User: I have a 94-residue minibinder modelled against a DUF5615 family PIN-like protein from the Terrabacteria group, and I want to learn what improves it.
Target sequence: MRLLLDQNLSRHLVRQLAVEFPGSEHVTGVDLDTATDVEIWEYAADQGLVIVSKDSDFRQLAFLNGPPPKVVGAPDVRVGLISG
Starting binder sequence: EKKEEIEELEKRFRRLVKEAVELAKEFEKSKSLSAEAFKNNLLSILRRLLPGVDEEEFEERFNEVEKEYDFMLLAIWAIIFAASYFEEKAEELQ

Modelled complex:
Amino acid sequence: MRLLLDQNLSRHLVRQLAVEFPGSEHVTGVDLDTATDVEIWEYAADQGLVIVSKDSDFRQLAFLNGPPPKVVGAPDVRVGLISG
Amino acid sequence: EKKEEIEELEKRFRRLVKEAVELAKEFEKSKSLSAEAFKNNLLSILRRLLPGVDEEEFEERFNEVEKEYDFMLLAIWAIIFAASYFEEKAEELQ
């Protein structure tokens, strides 16, 4: 399983997760740091990556479009997973 | 010193990541283990490594997503849940 961490998650978190999930990337590491959510979605689908984000927009895309890619993220309600 | 405390928090977070992933791998091997058991084991890890985490909020949010995710995705979700709390604790030590 390879992860793609969205910009709202730190690169430090990517490094910690990459120990357990080799080949995981942060959007800044694949030149997607200014990409739209749709562009990130399509990249993850093409590369077989699981999107990891605090943003509810990717979960909305998953609801509308269906997998692939799989998405893990905070719900639209505020929890300790949302970056301040 | 604050540097040593921040390094200890980072060590706890790395251990939390490792233990959550190992737990998910264990649960994936057994098709008879429940999401409730998985939640309780995740809470035990959080309680030990991240004392003061809002366990009621964790349970509520876990119950909302458990049907959407397999055990490995739930572990990743729990790691994300914990990450903001560790970052907040690290900021308090600055």
Which surface of the target does the binder cover?

Reply: It covers a greasy patch edged with polar and charged groups. The target's Met1, Leu3, Val52 and Val72 form the strand side, and its first helix adds His12, Leu13, Gln16, Leu17 and Glu20. Lys54 and Lys70 bring positive charge, and a loop runs from Ala74 to Val77. The chain's end, Gly80 to Ser83, lies nearby. The binder's helix 1 lies along the target helix, while its helix 4 crosses the strands, with Ile76 in the greasy center. Both the structures and the verdicts here come from computation: each design is judged on its predicted complex, and nothing has been measured.

User: Take that starting design as the baseline. What does K25R + L73E do, on helices 1 and 4?

Reply: The pair is computed to be neutral, so the baseline stays. Residue 25 has no steady target contact as either Lys or Arg. Leu73 packs against the target's Met1 and Val72; Glu73 keeps Val72, loses Met1 and forms a salt bridge with Lys70. The new charge pairing may offset the lost greasy contact, though the two mutations aren't tested apart.

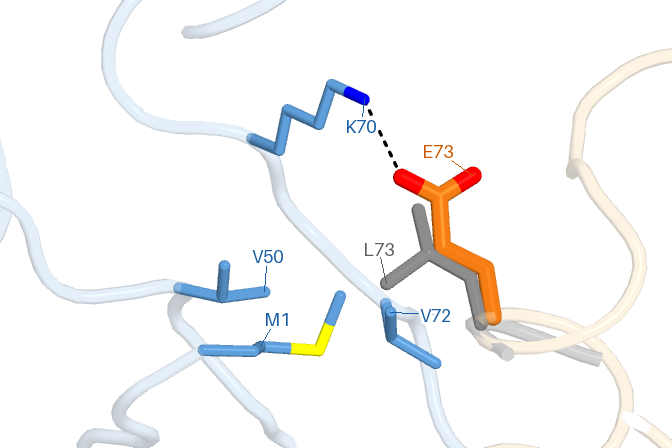
L73E, with the old side chain in gray, the new one in orange and the target's Met1, Val50, Lys70 and Val72 in blue. The close-ups each come from a single predicted structure, whose polar contacts are dashed; the text goes by what most predictions agree on, which may be fewer bonds.

User: And Y69L, in the loop just before helix 4?

Reply: This design also ranks level with the baseline, which is kept. Tyr69 packs on the target's Val72 and hydrogen-bonds to the backbone of Gly73. Leu69 can't make that bond and only grazes Val71. Elsewhere, the binder's Glu57, Leu73 and Trp77 pick up contacts with Val77, Lys70 and Val72, which may make up for the loss.

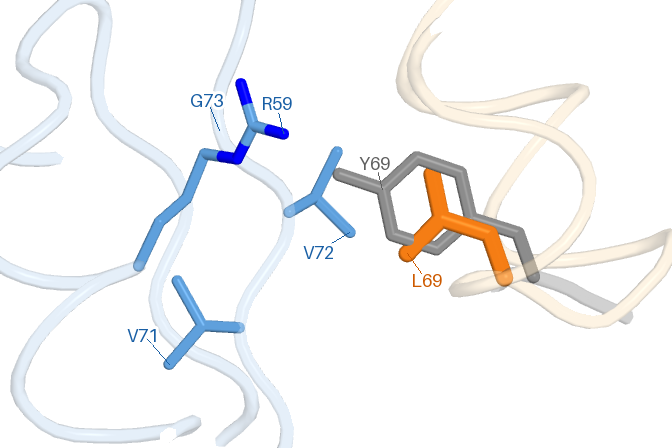
Y69L beside the target's Arg59, Val71, Val72 and Gly73.

User: Next is I80M, in the middle of helix 4.

Reply: I80M ranks better and enters the baseline. Ile80 packs only on the target's Val52, whereas Met80 touches Leu9, Leu13, Val52 and Ala74. A likely reason is that methionine's longer, unbranched side chain reaches more of this greasy surface.

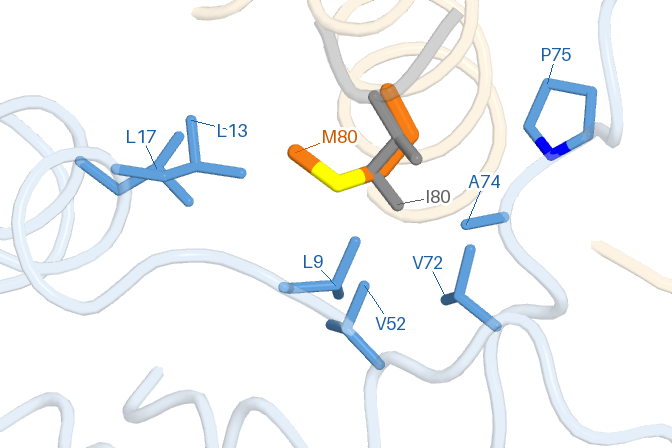
I80M among the target's Leu9, Leu13, Leu17, Val52, Val72, Ala74 and Pro75.

User: With Met80 in place, what about Y85V, further along the same helix?

Reply: It is computed to be favorable, and Val85 is carried forward. Tyr85 makes no steady contact with the target, while Val85 packs on Leu81. Perhaps the smaller, fully greasy side chain simply suits that leucine better. The binder's Asp54 also gains a backbone-to-backbone hydrogen bond with Leu81, and Phe13 now packs on His12.

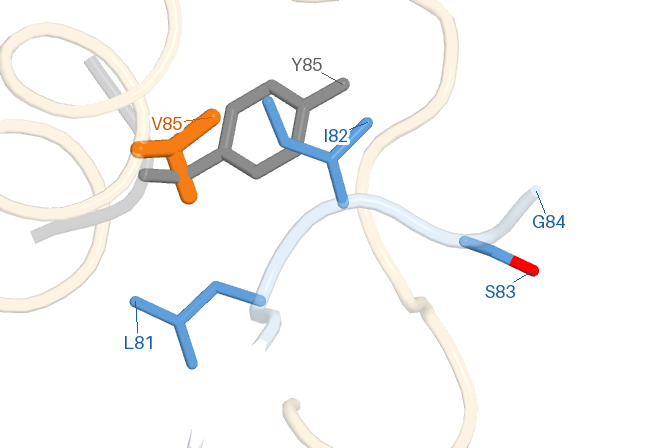
Y85V near the target's Leu81, Ile82, Ser83 and Gly84.

User: What happens with W77F, one aromatic for another on helix 4?

Reply: W77F ranks worse, so Trp77 stays. In the baseline, Trp77 packs on the target's Pro75; Phe77 loses that and makes only light contact with Val72 and Gly73. The smaller ring probably fills less of the space by the proline. Farther away, the binder's Glu10 and Phe13 also lose their packing on His12.

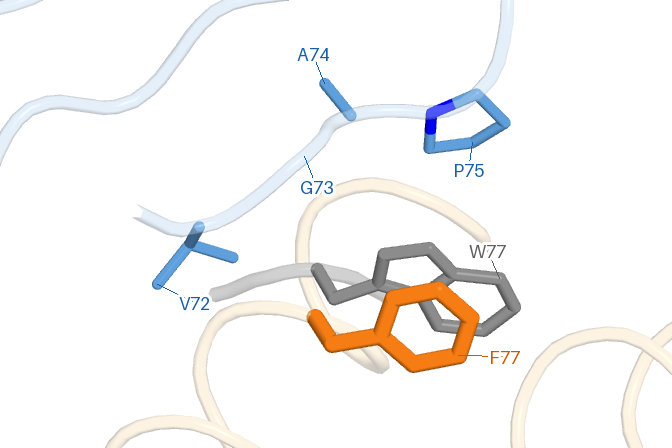
W77F with the target's Val72, Gly73, Ala74 and Pro75.

User: Now two mutations on helix 4 together: L73A + M80K.

Reply: This design ranks far worse, and neither mutation is kept. Leu73 packs on the target's Met1, Lys70 and Val72, but Ala73 just brushes Val72. Met80 packs on Val52, Gly73 and Ala74; Lys80 reaches Leu13 and Val52 and hydrogen-bonds to the backbone of Ser53. That new bond doesn't rescue the design. Lost greasy bulk at 73 and a charge placed among greasy residues at 80 could both contribute, but their shares can't be separated.

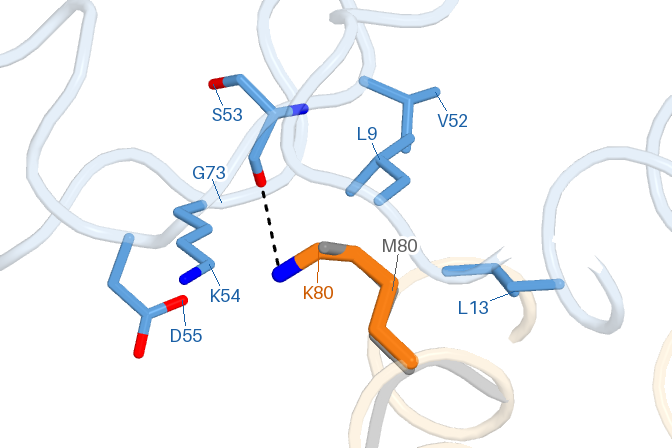
M80K beside the target's Leu9, Leu13, Val52, Ser53, Lys54, Asp55 and Gly73.

User: What if position 80 goes back to isoleucine, M80I, with Val85 kept?

Reply: M80I is computed to be unfavorable, and Met80 remains. The contacts at this position don't explain why: Ile80 gives up Gly73 but still packs on the target's Leu13, Val52, Ala74 and Pro75. The clearer losses are on helix 1, where Glu10 and Phe13 both let go of His12.

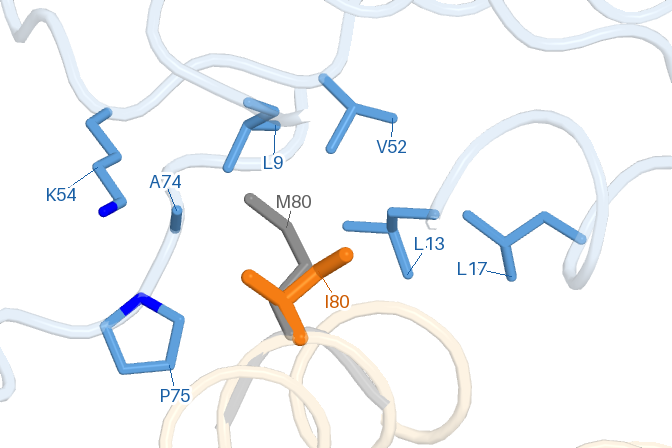
M80I among the target's Leu9, Leu13, Leu17, Val52, Lys54, Ala74 and Pro75.

User: How does K18R + R61E fare, one mutation on helix 1 and one on helix 3?

Reply: Together they rank worse than the baseline, which is unchanged. Arg18 packs on the target's Glu20, which Lys18 only skims. Arg61 packs on Asp76, while Glu61 has just a faint touch on Pro75. Swapping a positive charge for a negative one near an aspartate is a plausible cause, but the pairing leaves that unproven.

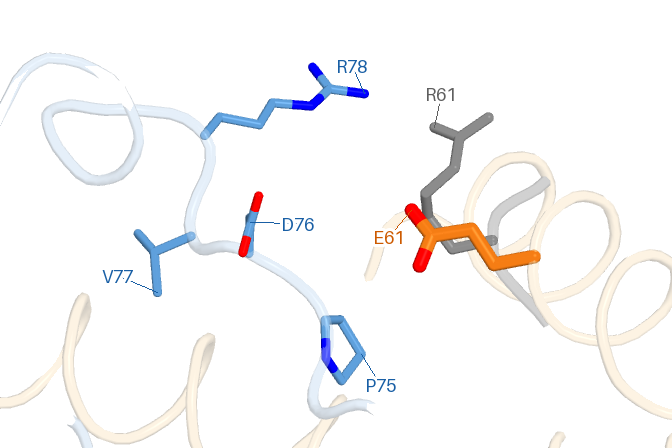
R61E near the target's Pro75, Asp76, Val77 and Arg78.

User: And E88I, toward the end of helix 4?

Reply: There is no real change in rank, so Glu88 stays. Glu88 hydrogen-bonds to the backbone of the target's Leu81 and packs on Ile82; Ile88 packs on Arg78 instead. Helix 1 shifts its contacts too, with Glu10 and Phe13 losing His12 while Val17 gains the target's Leu17 and Glu20. These gains and losses may roughly cancel.

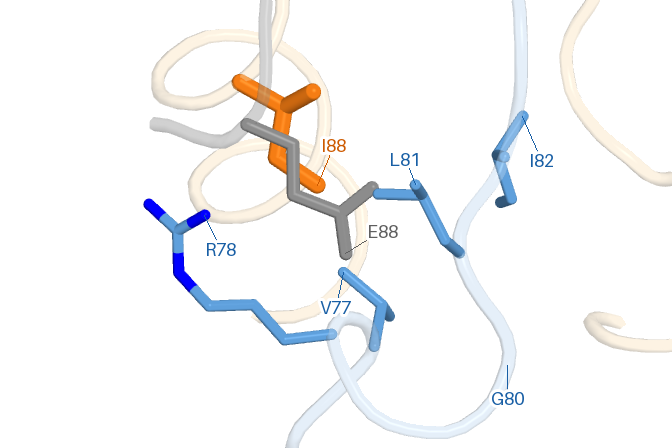
E88I with the target's Val77, Arg78, Gly80, Leu81 and Ile82.

User: What does R14K do on helix 1?

Reply: R14K is predicted to be neutral, and the baseline holds. Arg14 and Lys14 both pack on the target's Gln16. Both are long and positively charged, which probably makes them interchangeable here.

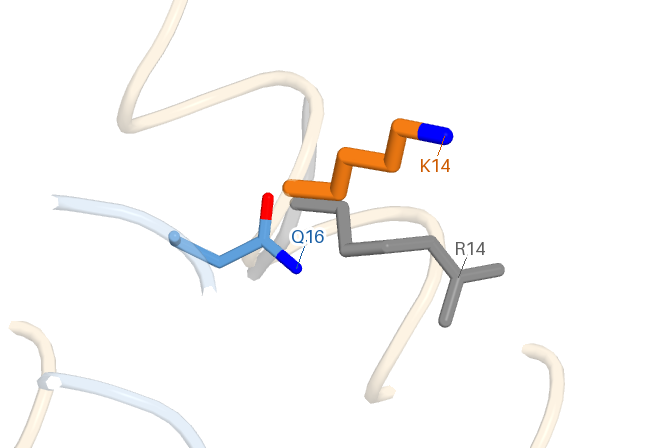
R14K against the target's Gln16.

User: Then S84D + E92R, both on the far half of helix 4?

Reply: The pair ranks better, and both mutations join the baseline. Ser84 scarcely meets the target's Leu81, while Asp84 forms a salt bridge with Lys54. Glu92 lightly touches Ile82, whereas Arg92 packs on Leu81. The binder's loop also re-pairs, with backbone hydrogen bonds from Gly52 to Ile82 and from Asp54 to Gly80. The new opposite-charge pairing is a reasonable explanation, but credit can't be divided between the two.

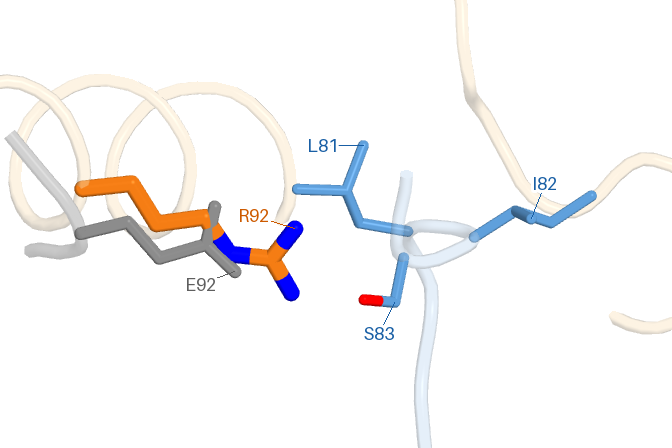
E92R near the target's Leu81, Ile82 and Ser83.

User: With those in, what about F13I on helix 1?

Reply: F13I is computed to be unfavorable, so Phe13 is retained. Phe13 packs on the target's His12, Leu13 and Gln16, and Ile13 keeps no steady contact with any of them. The smaller side chain, lacking an aromatic ring, likely can't cover the same stretch of helix. Asp54 also loses its contacts with Gly80.

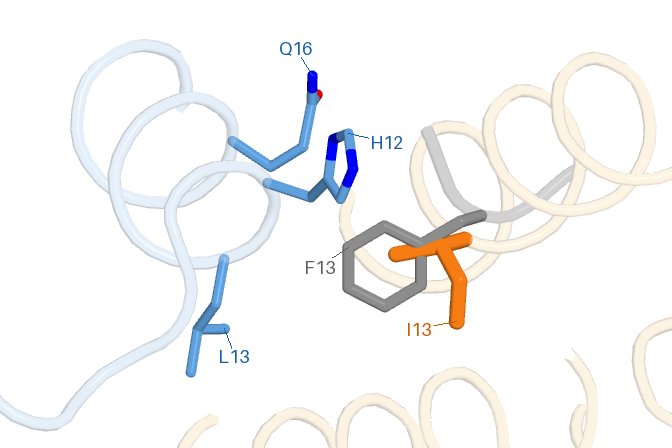
F13I beside the target's His12, Leu13 and Gln16.

User: How about E57M on helix 3?

Reply: It ranks about equal to the baseline, which stands. Glu57 packs on the target's Val77; Met57 merely grazes Val79. The binder's Phe81 and Val85 also lose contacts, with Val77 and Leu81. Those losses would suggest a drop, so the contacts don't explain the level result.

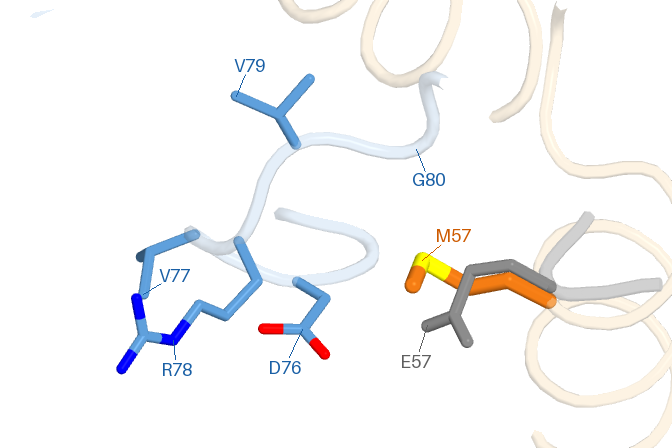
E57M with the target's Asp76, Val77, Arg78, Val79 and Gly80.

User: Now M80I again, this time joined to R92E?

Reply: This design ranks worse, and Met80 and Arg92 both stay. Met80 packs on the target's Val52, Gly73, Ala74 and Pro75, but Ile80 holds only Val52. Arg92 packs on Leu81, while Glu92 has no steady contact. The loop's backbone bonds to Ile82 and Gly80 go as well. Reduced reach at both positions may be to blame, in unknown proportion.

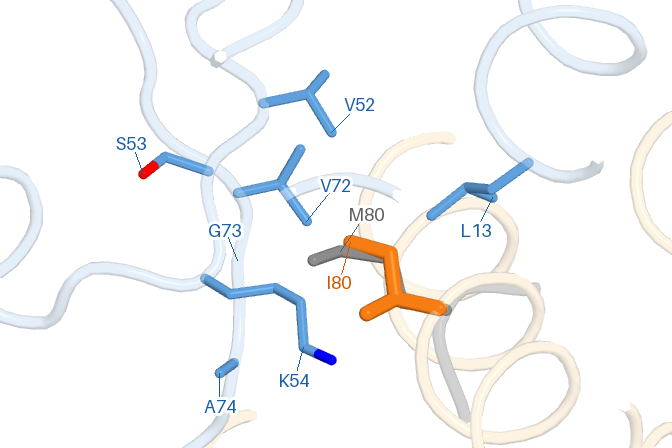
M80I among the target's Leu13, Val52, Ser53, Lys54, Val72, Gly73 and Ala74.

User: What about E10D, near the start of helix 1?

Reply: E10D makes no clear difference, and Glu10 is kept. Glu10 both hydrogen-bonds to the target's His12 and packs on it. Asp10 is one carbon shorter and loses the packing but keeps the hydrogen bond, which may be enough to hold the rank.

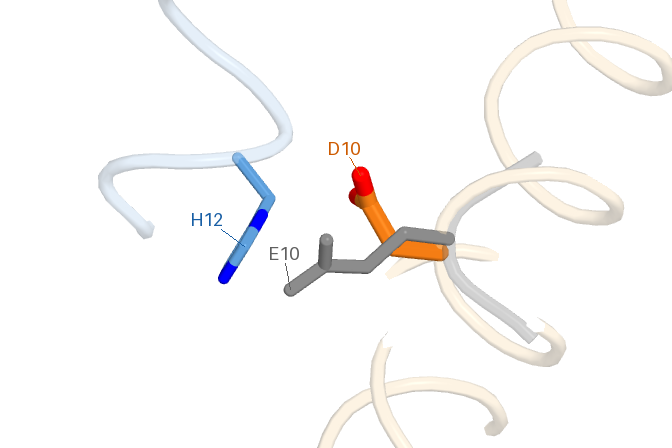
E10D beside the target's His12.

User: And the reverse swap, D70E, in the loop before helix 4?

Reply: Again the ranking barely moves, so the baseline keeps Asp70. Either residue forms a salt bridge with the target's Lys70, and the shared negative charge probably explains the tolerance. Asp54 does lose its contacts with Gly80, without a visible cost.

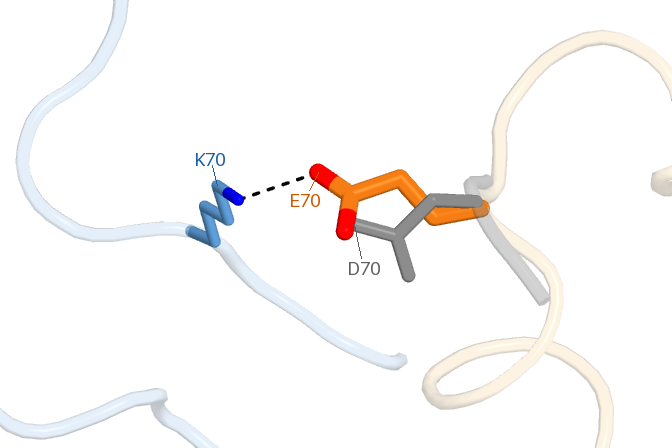
D70E facing the target's Lys70.

User: What if position 10 loses its side chain altogether, with E10G?

Reply: E10G ranks worse, and Glu10 stays. Gly10 has no steady contact, so both the hydrogen bond to the target's His12 and the packing on it vanish. Phe13 also loses His12, and Val17 loses Gln16. Since glycine has no side chain to offer, the missing polar contact is a likely cause.

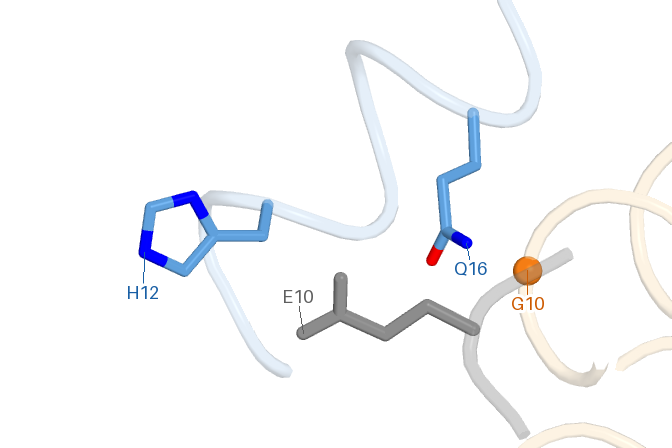
E10G near the target's His12 and Gln16.

User: And V53T + D84L, in the loop after helix 2 and on helix 4?

Reply: The pair is computed to be neutral, leaving the baseline as it was. Residue 53 only brushes the target's tail as either Val or Thr. Leu84 gives up the salt bridge with Lys54 but packs on Pro75, Arg78 and Leu81. Greasy contact may stand in for the charge pairing here, though the mutations come together.

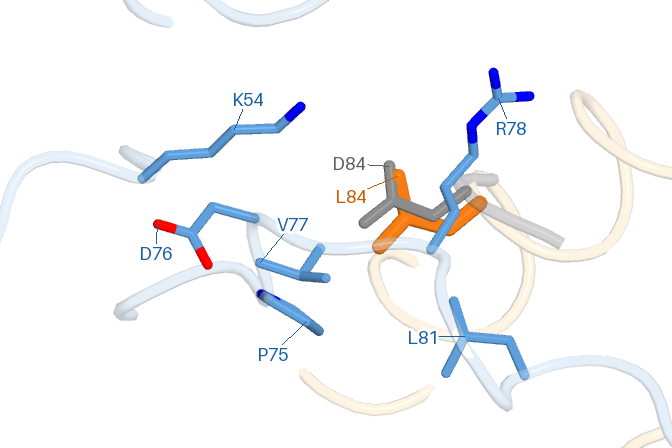
D84L with the target's Lys54, Pro75, Asp76, Val77, Arg78 and Leu81.

User: So which design comes out on top?

Reply: The best is the start plus I80M, Y85V, S84D and E92R, and it is predicted to rank far better than the start.
Final binder sequence: EKKEEIEELEKRFRRLVKEAVELAKEFEKSKSLSAEAFKNNLLSILRRLLPGVDEEEFEERFNEVEKEYDFMLLAIWAIMFAADVFEEKAERLQ

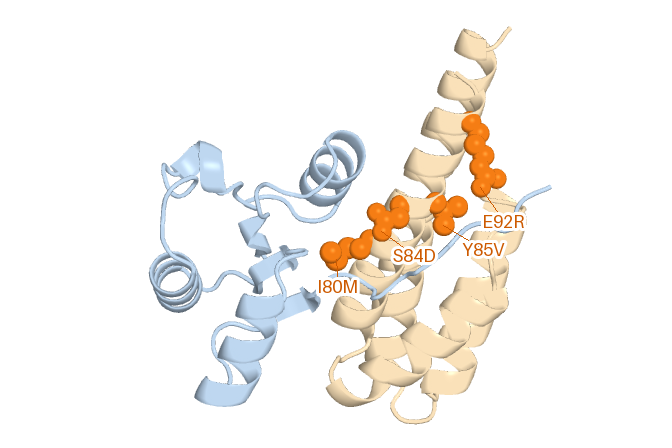
The whole final complex, with the target in pale blue, the binder in pale orange and the side chains that differ from the start as orange spheres.

User: What does this target want from a binder?

Reply: The predictions favor a long, greasy helix 4 across the strands. Position 80 is best as methionine: isoleucine ranks worse there both alone and alongside R92E, and lysine appears only in the far worse pair with L73A. Position 77 favors tryptophan's large ring by Pro75, and 85 favors a small greasy valine against Leu81.

On helix 1, position 13 wants phenylalanine over the target's His12, Leu13 and Gln16. Position 10 needs an acid that can hydrogen-bond to His12; Glu and Asp both serve, but Gly doesn't.

Charge helps at the rim, with less certainty. Asp84 facing Lys54 and Arg92 on Leu81 arrive together, and Leu84 later ranks level in a pair. An acid at 70 suits Lys70, and a basic residue at 14 suits Gln16. Positions 57, 69 and 88 tolerate the single changes tried.

What to avoid is shrinking the large side chains at 13 and 77, or stripping position 10 bare. Be wary, too, of an acid at 61 near Asp76 and of alanine at 73, although each was tried only alongside another mutation.